# A nanobody against the helices and loops of flavin reductase

The surface of flavin reductase covered by this nanobody was a patchwork. A helix near the N terminus supplied charged side chains, another helix ran into a loop rich in glycine, serine and threonine, and several strands presented small and aromatic residues. The nanobody met this surface with all three CDRs and part of its framework.

Target sequence: MSIPRQQFRDAMAQLGAAVNIVTSAGTAGVTGMTASAVCSVSDDPPMLAVCVNRSSRSNPLFKENGVICVNTLASSHAEIASVFAGSTGCTIEKRFECGAWERLATGSPILQDALASFDGRITDLVEKGTHTVFFVEVEAVRQSTGNGLVHFRRNFCPIGKAANESPGS

Starting nanobody: QWQLVESGGGLVQAGGSLRLSCTASGFTVSEFQMGWYRQTAGNEREWVAFIGTNGETFYADSVKGRFTISRDNAKNTVYLQMNSLKPEDTAVYYCAALEDPSRWDSWGQGTPVTVSS

The structures and changes in binding described here were all computed, and none was measured. Residues are numbered sequentially along each chain, without an antibody numbering scheme. Each candidate carried one edit to the nanobody and was compared with the parent sequence, meaning the best design up to that point.

## CDR3 and the aromatic residues of CDR1 and CDR2

The first candidate changed Asp105 to Trp in CDR3 and was predicted to be damaging. The aspartate had only grazed target Gly86 and Ser87, and with tryptophan the nanobody could not be placed reliably. A bulky indole may have been hard to accommodate beside that loop.

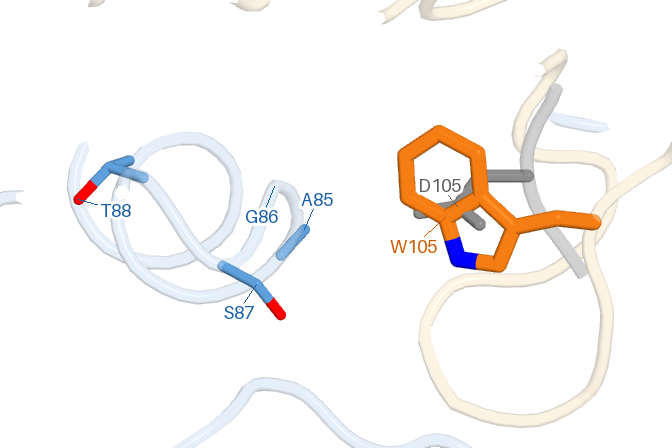
Asp105 to Trp, with the old side chain in gray, the new one in orange, and target Ala85, Gly86, Ser87 and Thr88 in blue. Only one of the repeated predictions is pictured each time, with dashes for its possible hydrogen bonds; some don't hold up in repeat predictions, and the text doesn't count them.

In CDR1, Phe32 to Tyr was predicted to be advantageous, and it entered the parent sequence. Either ring lay against target Arg154. Elsewhere, binder Glu44 gained contact with target Lys94 and binder Trp47 with target Glu79, while binder Trp2 left target Gln6. The hydroxyl may have suited these polar surroundings while the ring preserved the packing, though the gain could also have come from the wider adjustment.

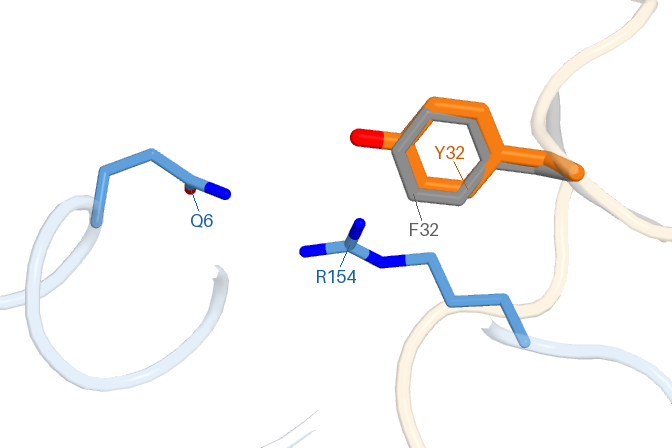
Phe32 to Tyr, shown with target Gln6 and Arg154.

Changing Phe50 to Tyr in CDR2 was predicted to be severely damaging. The phenylalanine had rested on Ser82 and Val83 of a target helix, whereas the tyrosine candidate gave no dependable arrangement of the complex. Perhaps this site had neither room nor a hydrogen-bonding partner for a hydroxyl.

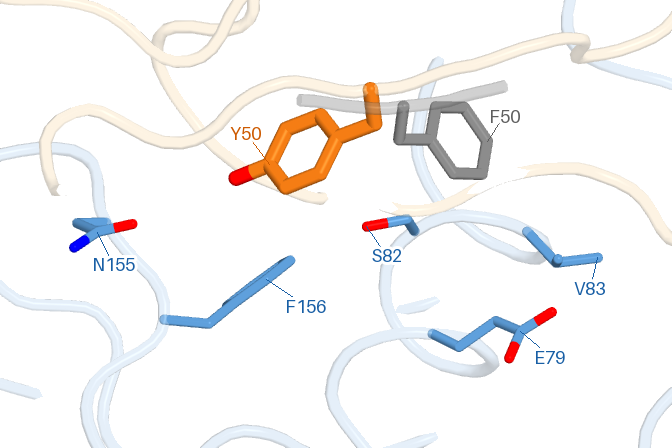
Phe50 to Tyr among target Glu79, Ser82, Val83, Asn155 and Phe156.

Ser102 to Arg, in CDR3, came out as damaging in the prediction. The serine's main chain had been hydrogen-bonded to that of target Ser87. Arginine instead lay against target Ala35 and Ala37, and binder Tyr37 lost contact with target Cys90. Trading a backbone bond for a long cation beside small nonpolar residues was probably a poor exchange.

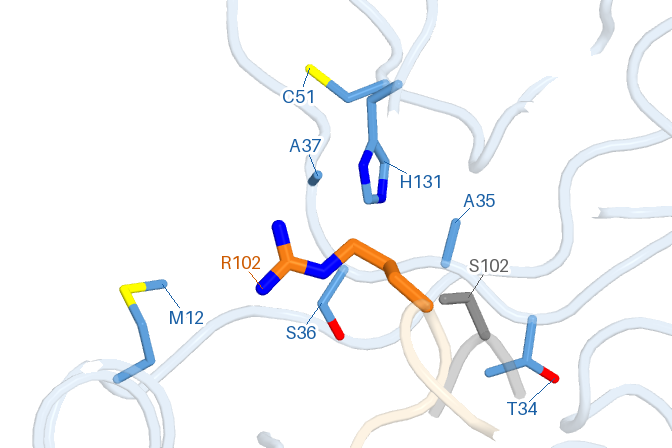
Ser102 to Arg, with target residues including Thr34, Ala35, Ser36, Ala37 and His131.

The CDR2 edit Phe58 to Asn was predicted to be highly damaging. The ring had covered target Ala78 and Glu79, a helical turn from the patch under binder Phe50, and no trustworthy binding geometry emerged without it. A small amide presumably could not replace that broad packing surface.

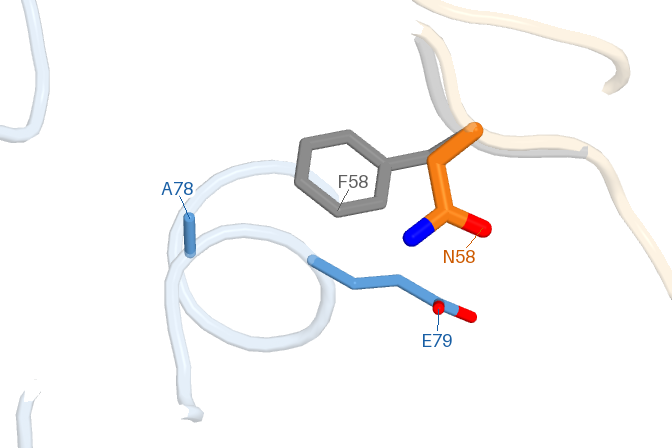
Phe58 to Asn, laid onto the earlier design's pose beside target Ala78 and Glu79.

For Arg103 to Gly in CDR3, the predicted effect was damaging. Arginine had leaned on target Gly86, although its charge sat close to that of target Arg9. Glycine removed the repulsion but only brushed target Gly86 and Ser87. Binder Glu44 and Glu46 also came away from target Lys94, with Glu44 giving up its salt bridge and meeting target Thr91. These losses may have outweighed the electrostatic relief.

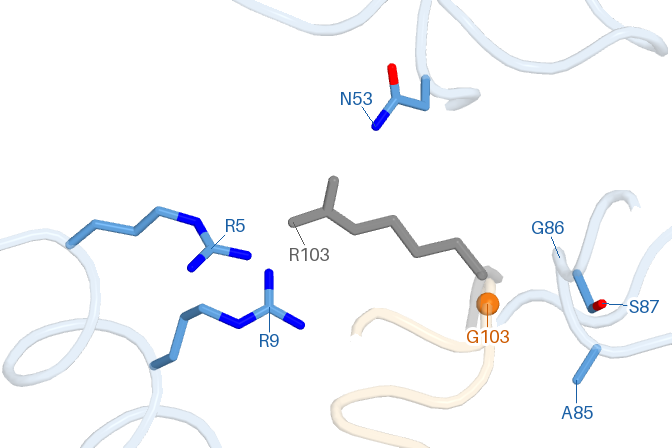
Arg103 to Gly, with target residues including Arg9, Asn53, Gly86 and Ser87.

## CDR2 along the target helix

Tyr59 to Arg was predicted to be tolerated, with no clear change, and the parent sequence stayed as it was. The tyrosine had scarcely reached target Glu79, and arginine found no consistent partner. This CDR2 position seemed too peripheral for a positive charge to make use of the glutamate.

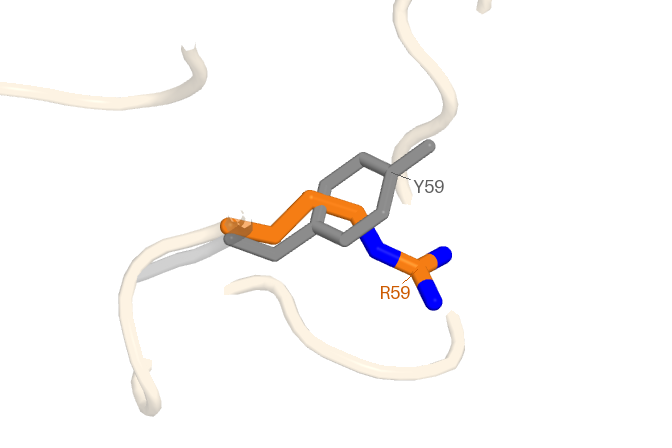
Tyr59 to Arg, with no target residue close enough to be drawn.

The candidate carrying Phe50 to His was predicted to be severely damaging to binding. Where phenylalanine had sat on target Ser82 and Val83, histidine left the position of the nanobody uncertain. Imidazole is smaller and more polar than a phenyl ring, so aromatic character alone was apparently insufficient.

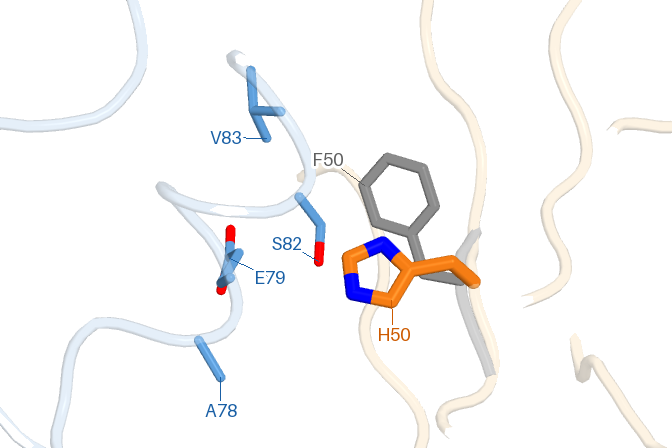
Phe50 to His, laid onto the earlier design's pose with target Ala78, Glu79, Ser82 and Val83.

With Phe50 to Leu, the computed effect was strongly damaging. No reliable complex was available to show what became of the packing against target Ser82 and Val83. Leucine is hydrophobic but branched, which suggested that the shape of the flat ring mattered too.

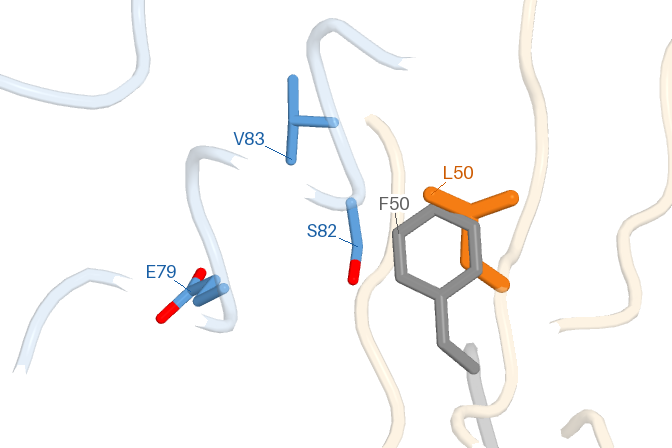
Phe50 to Leu beside target Glu79, Ser82 and Val83.

Phe50 to Ser was predicted to be damaging, though less so than the preceding edits there. Serine lost target Val83 and only skimmed Ser82, which binder Trp47 now contacted. Binder Trp2 regained target Gln6, binder Tyr37 left target Cys90, and binder Glu44 exchanged its salt bridge to target Lys94 for packing on Thr91. A very small residue may have let the interface resettle, without making up for the missing ring.

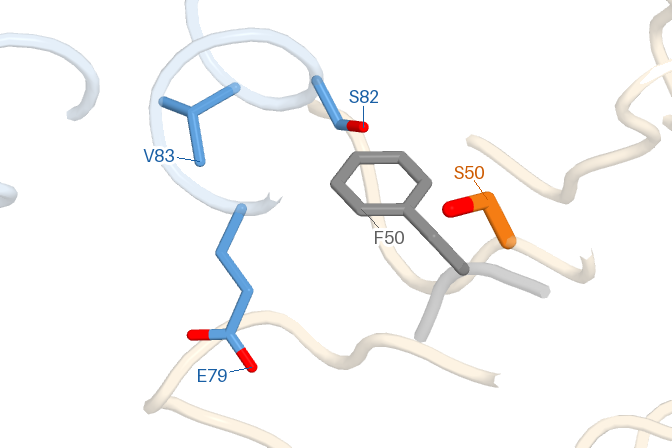
Phe50 to Ser, shown with target Glu79, Ser82 and Val83.

Changing Phe58 to Trp was predicted to be tolerated but brought no gain, so it was not kept. The indole covered target Ala78 and Glu79 just as the phenyl ring had. Taken with the asparagine result, this suggested a need for a broad aromatic face, with some freedom in its size.

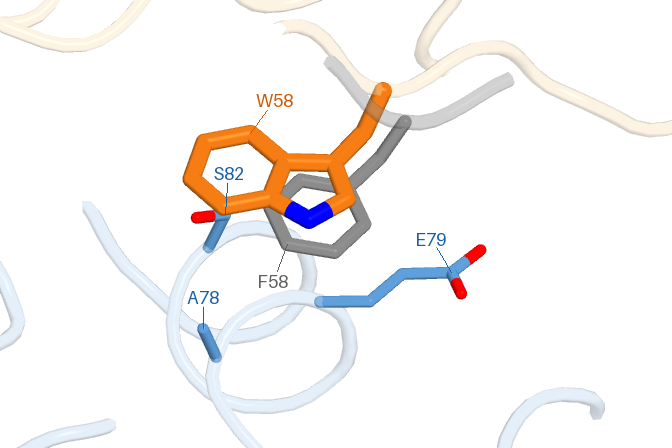
Phe58 to Trp alongside target Ala78, Glu79 and Ser82.

## CDR3 between the strands and the N-terminal helix

Ser102 to Asp was predicted to be advantageous, and it joined Tyr32 in the parent sequence. In place of serine's main-chain bond to target Ser87, aspartate nestled against target Ala35 and hydrogen-bonded to the backbone of Ser36 and Ala37. Backbone NH groups are good partners for a carboxylate, which could explain why a short acid suited a spot where arginine had not.

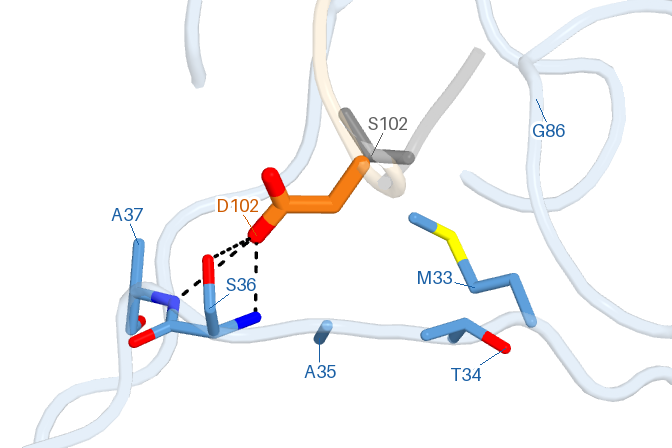
Ser102 to Asp, with target Met33 through Ala37 and Gly86.

Shortening Glu99 to Asp in CDR3 was predicted to be neutral, and glutamate was retained. Both acids formed salt bridges with target Arg9 and Arg154. Aspartate lost the packing on Arg9 and a hydrogen bond to target Gln6, but also escaped the like charge of target Asp10. Meanwhile the backbone of binder Thr53 gained a bond to target Asn155, and binder Asp102 lost its bond to target Ser36. Charge appeared to matter more than length.

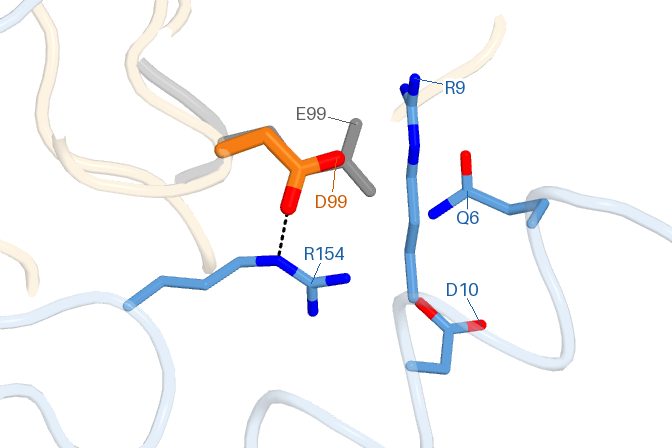
Glu99 to Asp among target Gln6, Arg9, Asp10 and Arg154.

Arg103 to Gly, now made alongside Asp102, was predicted to be tolerated, without a gain to carry forward. In this parent sequence, arginine lay against target His131 and its backbone bonded to target Asn53. Glycine substituted main-chain hydrogen bonds to target Ser87, which may have compensated. The same edit had been damaging next to Ser102, so its predicted cost depended on its neighbour.

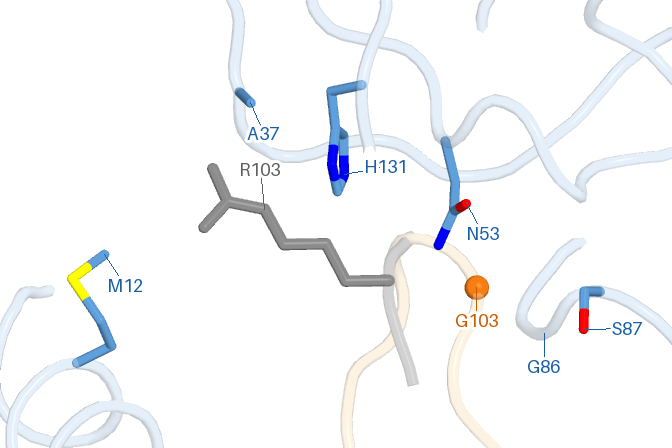
Arg103 to Gly, with target residues including Asn53, Gly86, Ser87 and His131.

## The CDRs around target Arg154 to Phe156

In CDR2, Thr53 to Val was predicted to make little difference and was not adopted. Threonine's hydrogen bond to target Asn155 gave way to packing against Arg154 and Asn155. Binder Arg45 lost its bond to the backbone of target Thr88, and binder Asp102 lost contacts with target Ala35 and Ser36. The similarly shaped valine may have recovered through packing about as much as was given up.

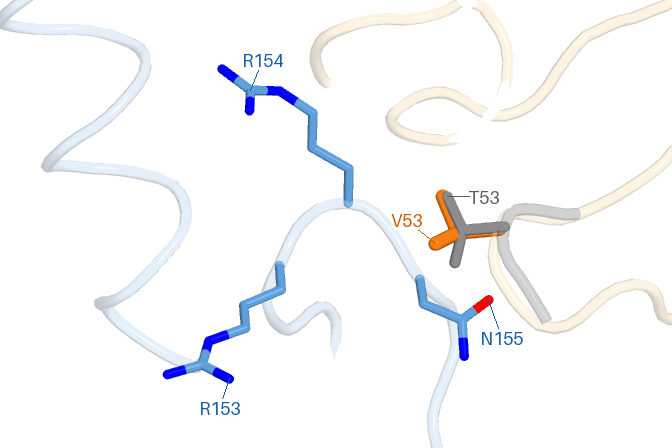
Thr53 to Val beside target Arg153, Arg154 and Asn155.

Tyr32 to Trp was predicted to be severely damaging. Tyrosine had lain along target Arg154, but the tryptophan candidate could not be positioned with any certainty. Since both phenylalanine and tyrosine had been accommodated, the fused rings were probably too wide for this CDR1 site.

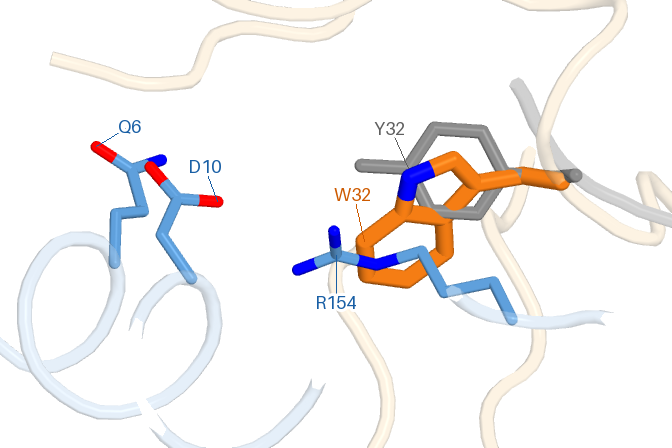
Tyr32 to Trp, shown with target Gln6, Asp10 and Arg154.

Phe50 to Leu, repeated in the parent sequence containing Asp102, was again predicted to be highly damaging. The ring had still been seated on target Ser82 and Val83, and leucine once more yielded no credible placement. The change in CDR3 had apparently not eased the dependence on this phenylalanine.

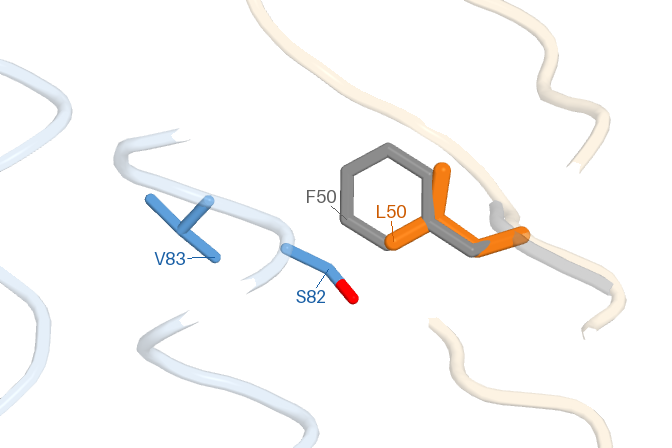
Phe50 to Leu, laid onto the earlier design's pose next to target Ser82 and Val83.

The CDR3 edit Pro101 to Val was predicted to be advantageous and was kept. Valine preserved proline's contacts with target Thr34, His151 and Phe156 and its main-chain bond to Gly86, while also reaching target Ala35. Hydrogen bonds appeared from binder Tyr32 to target Gln6 and from binder Asp102 to target His131, and binder Thr53 met target Arg154. In exchange, binder Arg45, Glu99 and Asp102 let go of target Thr88, Gln6 and Ala35, respectively. The branched side chain may have filled the site more fully, although freeing the backbone from proline's ring could also have helped.

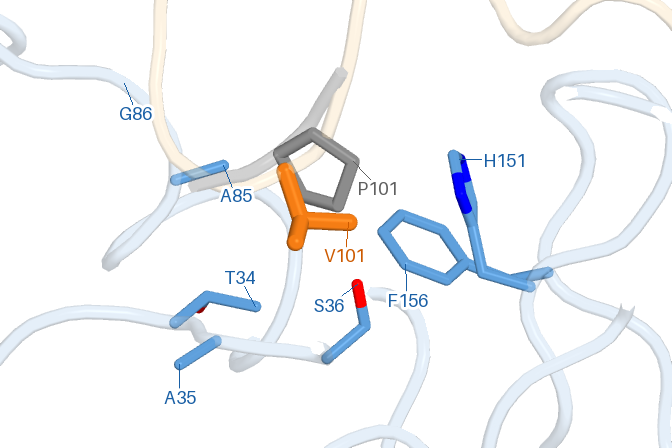
Pro101 to Val, with target residues including Thr34, Ala35, Gly86, His151 and Phe156.

## The interface as a whole

The best design combined Phe32 to Tyr, Ser102 to Asp and Pro101 to Val. It was predicted to bind far better than the starting nanobody, with moderate confidence in the modelled interface.

Final nanobody: QWQLVESGGGLVQAGGSLRLSCTASGFTVSEYQMGWYRQTAGNEREWVAFIGTNGETFYADSVKGRFTISRDNAKNTVYLQMNSLKPEDTAVYYCAALEDVDRWDSWGQGTPVTVSS

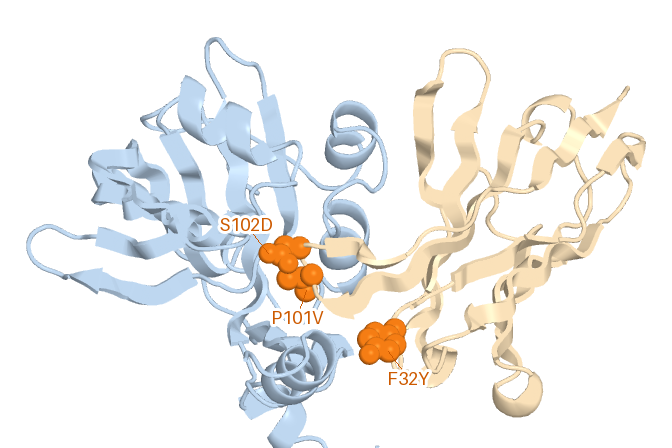
The whole final complex, with the target in pale blue, the binder in pale orange and the side chains that differ from the start as orange spheres.

Against the target helix spanning Ala78 to Val83, the predictions favored aromatic packing from the binder: specifically phenylalanine at position 50, and phenylalanine or tryptophan at 58. They preferred tyrosine at 32 beside target Arg154, valine at 101 against the target's strands, and aspartate at 102, whose partner in the final model was target His131. Either acid served at 99 opposite target Arg9, and binder positions 53 and 59 each accepted the one alternative tried. The framework also contributed in the model, with Glu44 and Glu46 paired with target Lys94 and Tyr37, Arg45, Trp47 and Trp107 adding packing, although no edit tested these residues.

The predictions argued against replacing binder Phe50, even with a close relative, and against a small amide at 58, tryptophan at 32 or 105, and arginine at 102. Glycine at 103 was tolerated only alongside Asp102, and even there it offered no predicted advantage.